# A nanobody against a wheat helical repeat protein

The target was the pentacotripeptide-repeat region of a PRORP domain-containing protein from wheat (Triticum aestivum), and the binder was a 115-residue nanobody.

Target sequence: MMEHNGLTPDEQSYTVLTGALCKAGRREEAYSFLVRKGVPLTKIQYTTLIDGFSKAGNSDIAAALIESMVSEGCTPDKYTYSVLLHALCKQKKLREAFPILDQMTQRGIKCTTVAYTTLMNEMLREGKEDRAKRMFDEMVS

Starting nanobody: EVQLVESGGGLVQTGDSLRLSCAASGSNFSYGTFAWFRQAPGKQRELVARVLIFGITKYADFAKVRFTISRDTAKQTVYLQMSSLRPEDTAVYYCAVNYYLQEYWGQGTQVTVSS

Predicted complex (target, then binder):
Amino acid sequence: MMEHNGLTPDEQSYTVLTGALCKAGRREEAYSFLVRKGVPLTKIQYTTLIDGFSKAGNSDIAAALIESMVSEGCTPDKYTYSVLLHALCKQKKLREAFPILDQMTQRGIKCTTVAYTTLMNEMLREGKEDRAKRMFDEMVS
Amino acid sequence: EVQLVESGGGLVQTGDSLRLSCAASGSNFSYGTFAWFRQAPGKQRELVARVLIFGITKYADFAKVRFTISRDTAKQTVYLQMSSLRPEDTAVYYCAVNYYLQEYWGQGTQVTVSS
């Protein structure tokens, strides 16, 4: 049962609790609980928190959680970055989104087509056509 | 525009205490992730301590007992309280902050511990 998400039974229980606390709007408690208990957060637990904060409009907190993820030796993947990028685009925070995209490119991680399209549309709305063209080139390469 | 300014370094004796400060400006770092690193001559830069969101702190093994990282969010300042200093703590100490996955560094402050 736990095999296809790569978690032990104890870790799956913590993941379920994290999800429940996030749905209840208690996202800070979920993070603090996991850290205080001395249990290392899994990639799935981090991504659940990052998604929760991103969708709540707390993109600065979501970005800080990715930093915590890296500092603990847990490597962010395409989905982790995409969740943050999408939230930043919805909030029209291009200044913050562009360096994240650059970092993904340097690491060889491609955004999803949806994330690229969202960023390109927002850049065009802001009159940043050169940056939008650069993103298109990255998407089709 | 983003600036990190370290202070509080100097020459001290073995057994002394020292408090380093790092003032950050140029953005709102309320949820920034701050860290102290150090680099001794001829050695690689190594993490000393990190303060994460919601007050969570992490320490390198050598620092767990003798060093304390803290922050004053209102002043956008992070501190490193160093106690029971030893000659092997001699290094340039650097402050760093991560903000939206960009890493910013200070210029460093020299700490020298004589025997």
């Amino acid at each position: 049962m736990m095999e296809h998400n790569g978690l032990t039974p104890d870790e799956q229980s913590y993941t379920v609790l994290t999800g429940a606390l996030c749905k209840a709007g208690r996202r800070e408690e979920a993070y603090s609980f996991l850290v205080r208990k001395g249990v290392p957060l899994t990639k799935i637990q981090y991504t659940t928190l990052i998604d929760g904060f991103s969708k709540a409009g707390n993109s600065d907190i979501a970005a800080a959680l990715i930093e915590s993820m890296v500092s603990e030796g847990c490597t962010p993947d395409k989905y982790t970055y995409s969740v943050l990028l999408h939230a930043l685009c919805k909030q029209k925070k291009l200044r913050e989104a562009f360096p994240i995209l650059d970092q993904m490119t340097q690491r060889g991680i491609k955004c999803t087509t949806v994330a690229y399209t969202t960023l390109m549309n927002e850049m065009l709305r802001e009159g940043k056509e050169d940056r939008a063209k650069r993103m298109f080139d990255e998407m089709v390469s | 525009e983003v600036q990190l300014v370290e202070s509080g370094g100097g020459l001290v004796q073995t057994g002394d205490s020292l408090r380093l400060s790092c003032a950050a400006s140029g953005s709102n770092f309320s949820y920034g992730t701050f860290a102290w690193f150090r680099q001794a001559p001829g050695k690689q830069r190594e993490l000393v301590a990190r303060v994460l969101i919601f007050g969570i702190t992490k320490y390198a093994d050598f620092a767990k007992v003798r060093f304390t990282i803290s922050r004053d969010t209102a002043k956008q300042t992070v501190y490193l309280q160093m106690s029971s200093l030893r000659p092997e703590d001699t290094a340039v100490y650097y402050c760093a902050v991560n903000y939206y996955l960009q890493e910013y560094w200070g210029q460093g402050t020299q700490v020298t511990v004589s025997s």

Residues are numbered sequentially along each chain, not by an antibody scheme. All structures and outcomes here came from a predictive model, and real binding may differ.

The starting design lay across a largely helical surface. In CDR1, Tyr31 rested on the target's Asp60 and Ile61. In CDR2, Ile53, Phe54 and Ile56 covered a mostly hydrophobic patch that included the target's own Tyr31, while Arg50 met target Ser71 and Lys58 formed a salt bridge with target Glu72. In CDR3, Tyr100 hydrogen-bonded to target Ser59 and the Asp60 backbone, and Leu101 settled against target Ile66, Glu67, Tyr81 and Ile100.

Each new design was made from, and compared with, the best so far, called the baseline.

## CDR1 and CDR2 against the helices

The Y31Q design ranked about level with the baseline and was not kept. The binder's Gln31 lay against target Asp60 and Ile61 just as tyrosine had, suggesting that this contact did not require an aromatic ring.

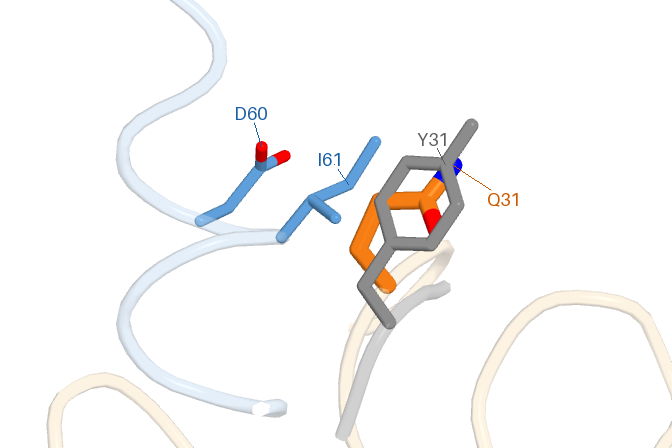
Y31Q beside target Asp60 and Ile61, with the old side chain gray, the new one orange and target residues blue. Throughout, dashed lines are the polar contacts of just the one model drawn; the text goes by what most predictions agree on, which may be fewer bonds.

F54H also left the ranking essentially unchanged. The binder's Phe54 had touched target Glu28, Tyr31, Phe53 and Ile61, whereas the smaller, more polar histidine retained only Tyr31. Elsewhere, binder Asn98 gained a hydrogen bond to target Glu67, which may have offset the lost packing. The baseline kept Phe54.

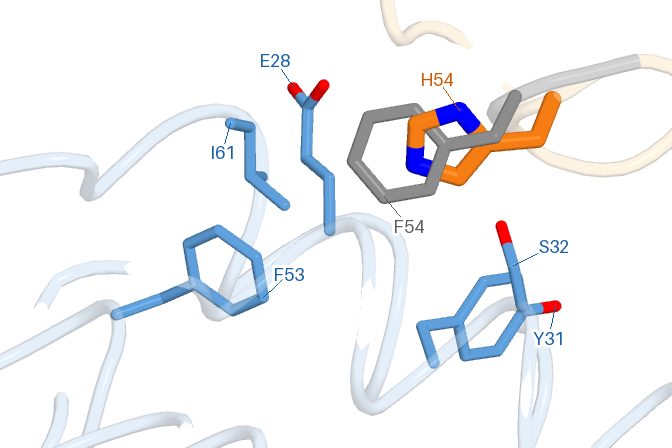
F54H with target Glu28, Tyr31, Phe53 and Ile61.

With R50F and I56E together, the design was far less likely to bind, by the model, and both were discarded. The original side chains had met target Ser71 and Val35, respectively, but now the nanobody could not be placed reliably. A rigid ring near the serine or a carboxylate beside the hydrophobic valine could each be unfavorable, and this design could not separate the two.

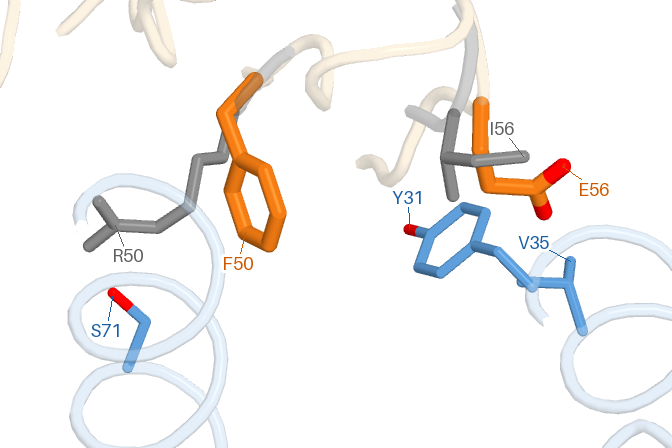
R50F and I56E with target Tyr31, Val35 and Ser71.

## The CDR3 loop

L101Y made the modelled interface deteriorate, so leucine stayed. Tyr101 still touched target Ile66, Glu67 and Ile100, but lost Tyr81 and exchanged a backbone hydrogen bond to Gln103 for packing against it. Binder Tyr100 picked up target Pro99 but lost its bond to Ser59, and some CDR1 and CDR2 packing disappeared. The larger ring probably fitted the leucine's site poorly and shifted its neighbors.

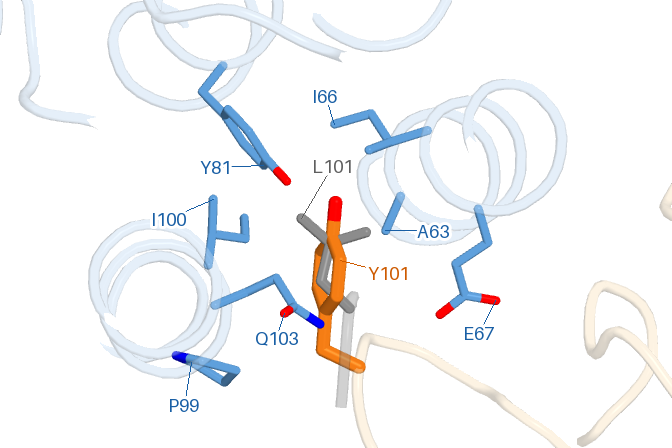
L101Y among target Ile66, Glu67, Tyr81, Ile100 and Gln103.

Next door, Q102R made no appreciable difference to the ranking and was not adopted here. Arginine leaned on target Pro99 as glutamine had, and its positive charge found no new partner.

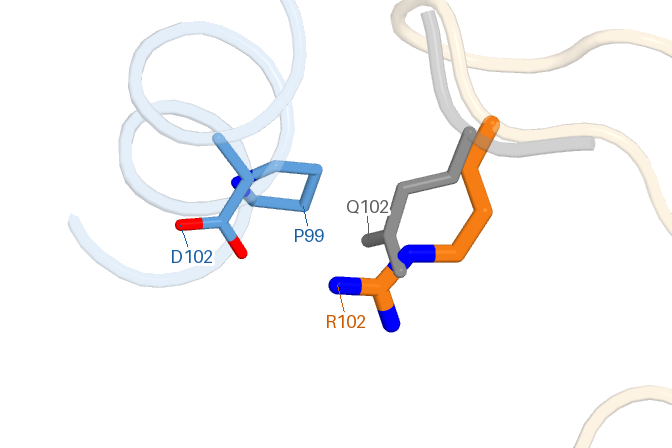
Q102R near target Pro99 and Asp102.

The L101H design was expected to be a much weaker binder and was dropped. Where leucine had nestled among target Ile66, Tyr81 and Ile100, histidine left the model without a dependable arrangement of the complex. Together with the tyrosine result, this suggested that the site preferred a nonpolar aliphatic side chain to a flat ring bearing polar atoms.

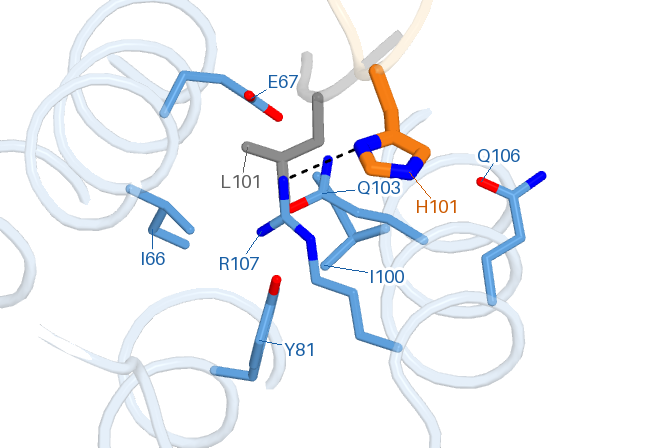
L101H with target Ile66, Glu67, Tyr81, Ile100 and Gln103.

## CDR2 positions 50 and 54

Combining R50K with F54Y gave a design that ranked much like the baseline, which was retained. Lys50 only grazed target Ser71, while Tyr54 kept target Glu28 and Tyr31 but lost Phe53 and Ile61. Binder Ile53 let go of target Ala64, and Tyr100 gained a hydrogen bond to the target's Ser59 backbone. Both substitutions preserved the general character of their side chains, which may explain the tolerance.

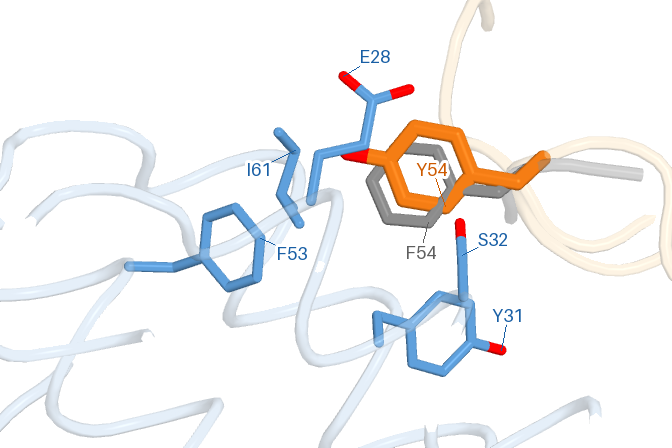
The F54Y substitution from this pair, with target Glu28, Tyr31, Phe53 and Ile61.

R50Y on its own ranked worse and was set aside. Arginine's contact with target Ser71 vanished, and tyrosine made no lasting contact in its place. Since the lysine design had held up with little contact there, position 50 may have needed a flexible, positively charged side chain more than the serine contact itself.

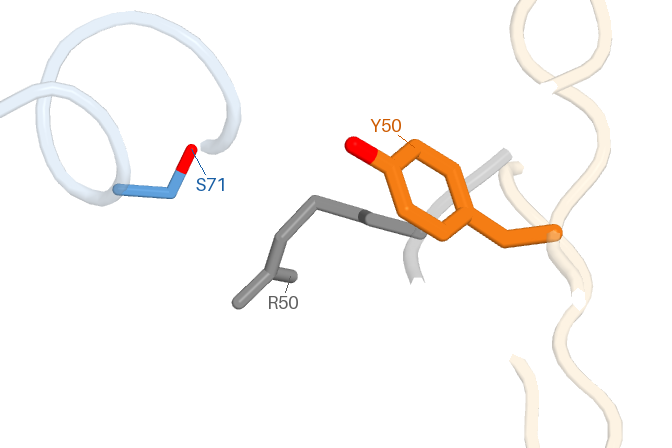
R50Y next to target Ser71.

## CDR1 positions 33 and 30

The modelled interface improved with T33N, and this design became the baseline. Threonine had only brushed target Ala64 and Glu67, whereas asparagine hydrogen-bonded to the Ala64 backbone and to Glu67 and Ser68. Its amide reaches farther than threonine's hydroxyl and can both donate and accept hydrogen bonds, which likely suited this polar stretch of helix.

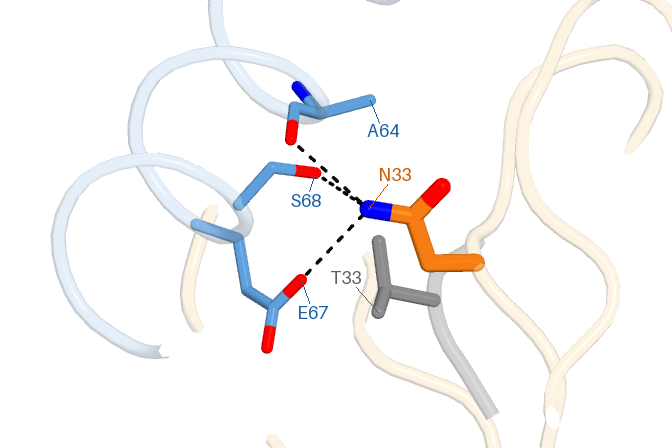
T33N facing target Ala64, Glu67 and Ser68.

Adding S30D left the design about as likely to bind, by the model, and it was not carried forward. Neither serine nor aspartate engaged the target consistently, so the new charge apparently had little to act on.

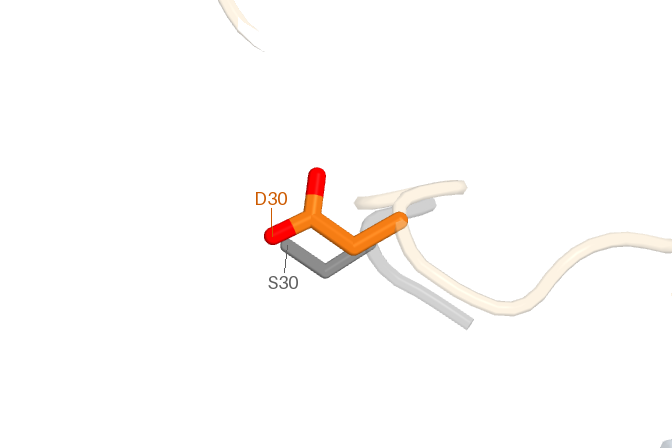
S30D, with no target residue close enough to be drawn.

## CDR2 position 56

I56V ranked neither better nor worse, so isoleucine remained. Valine, shorter by one carbon, still reached target Val35, and the extra carbon seemed to contribute little.

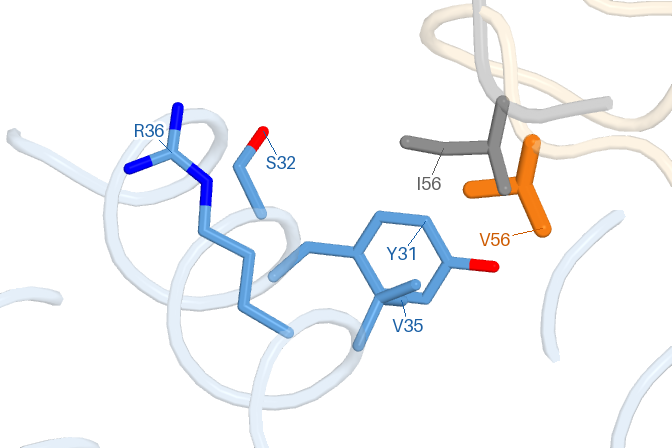
I56V with target Tyr31, Ser32, Val35 and Arg36.

The more drastic I56R was likewise expected to bind about as well as the baseline and was not retained. Arginine left target Val35 for Pro40 and Glu72. Binder Leu52 gained contact with target Ser71, while binder Tyr31 lost target Asp60 and Phe54 lost target Phe53 and Ile61. The long side chain appeared to trade one set of contacts for another without net benefit.

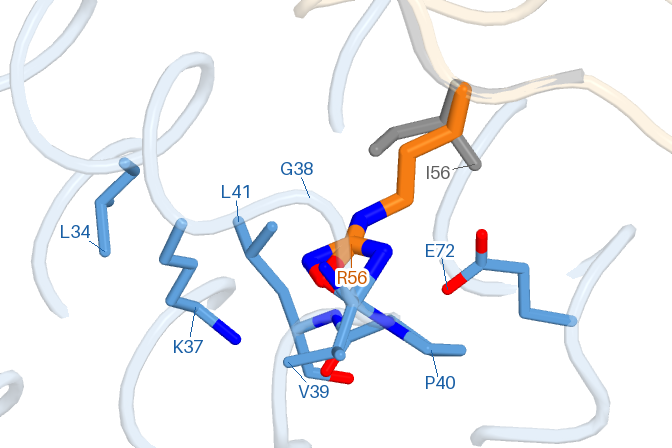
I56R, with the old binder laid onto the new pose, near target Val39, Pro40, Leu41 and Glu72.

## Across the three loops

Y31N was expected to give a stronger binder, and it joined T33N in the baseline. Asparagine preserved the packing on target Asp60 and Ile61 and added a hydrogen bond to Asp60. A backbone bond from binder Leu101 to target Glu67 was also restored. Glutamine had made no such bond to Asp60, so the shorter amide may have been better positioned, although glutamine was tried before Asn33 was present.

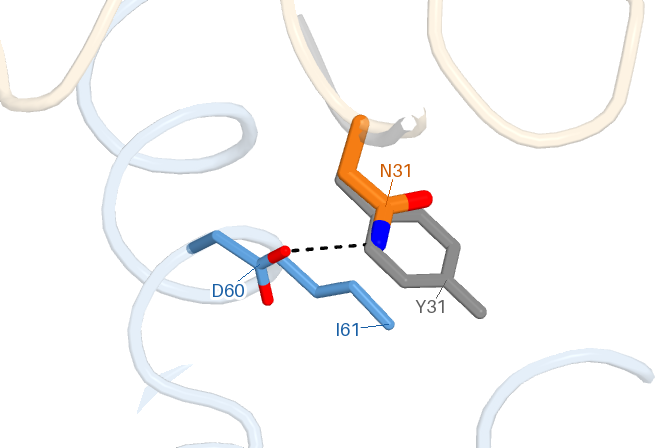
Y31N beside target Asp60 and Ile61.

The pair I53V and I56V barely moved the ranking, and both isoleucines stayed. Val53 held on to target Ala64 but lost Tyr31 and Leu65, while Val56 matched isoleucine's contacts with target Tyr31 and Val35. This hydrophobic patch seemed to tolerate modest trimming.

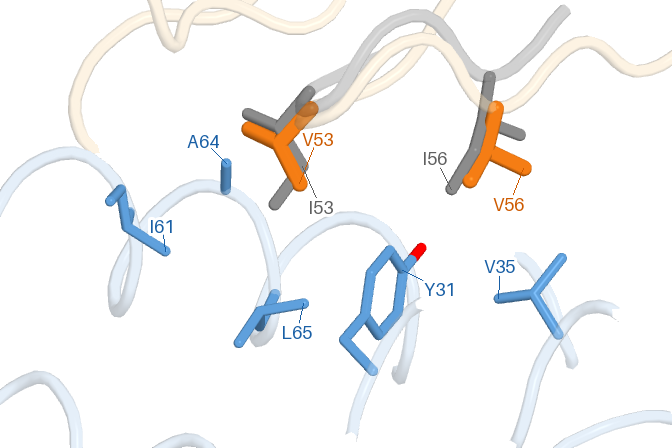
I53V and I56V against target Tyr31, Val35, Ala64 and Leu65.

G32H together with Q102R ranked better, and both were kept. Gly32 had made no stable contact, and histidine only skimmed target Asp60. Arg102 remained on target Pro99, while binder Tyr100 gained a hydrogen bond to target Lys93. Q102R alone had been neutral on an earlier baseline, but G32H was never tried alone, so neither could take the credit. Their own contacts did not explain the gain.

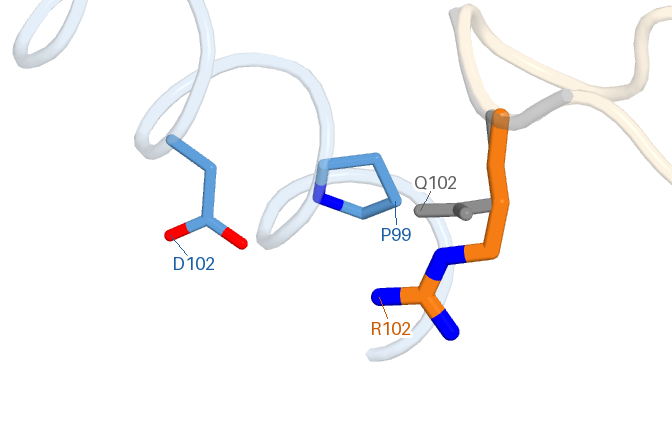
The Q102R substitution from this pair, near target Pro99 and Asp102.

## The resulting complex

The best design carried Y31N, G32H, T33N and Q102R. It ranked far better than the start, and its interface was predicted with confidence.

Its sequence: EVQLVESGGGLVQTGDSLRLSCAASGSNFSNHNFAWFRQAPGKQRELVARVLIFGITKYADFAKVRFTISRDTAKQTVYLQMSSLRPEDTAVYYCAVNYYLREYWGQGTQVTVSS

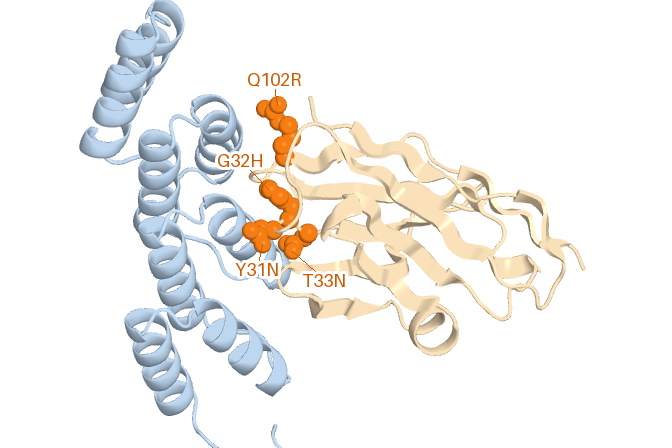
The whole final complex, with the target pale blue, the binder pale orange and side chains that differ from the start as orange spheres.

## What this target wants from a binder

The predictions favored short amides in CDR1, with Asn31 bonding to target Asp60 and Asn33 to target Glu67 and the Ala64 backbone. In CDR3, they favored aliphatic Leu101 against target Ala63, Ile66 and Ile100. Beside it, Tyr100 bonded to target Ser59, Asp60 and Lys93, and Tyr99 to target Glu96, though neither tyrosine was varied. His32 and Arg102 were supported only as a pair.

CDR2 positions 53, 54 and 56 covered the hydrophobic patch around target Tyr31 and accepted several alternatives without improving. The predictions argued against tyrosine or histidine at 101, against replacing the flexible positive residue at 50 with tyrosine, and against combining Phe50 with Glu56.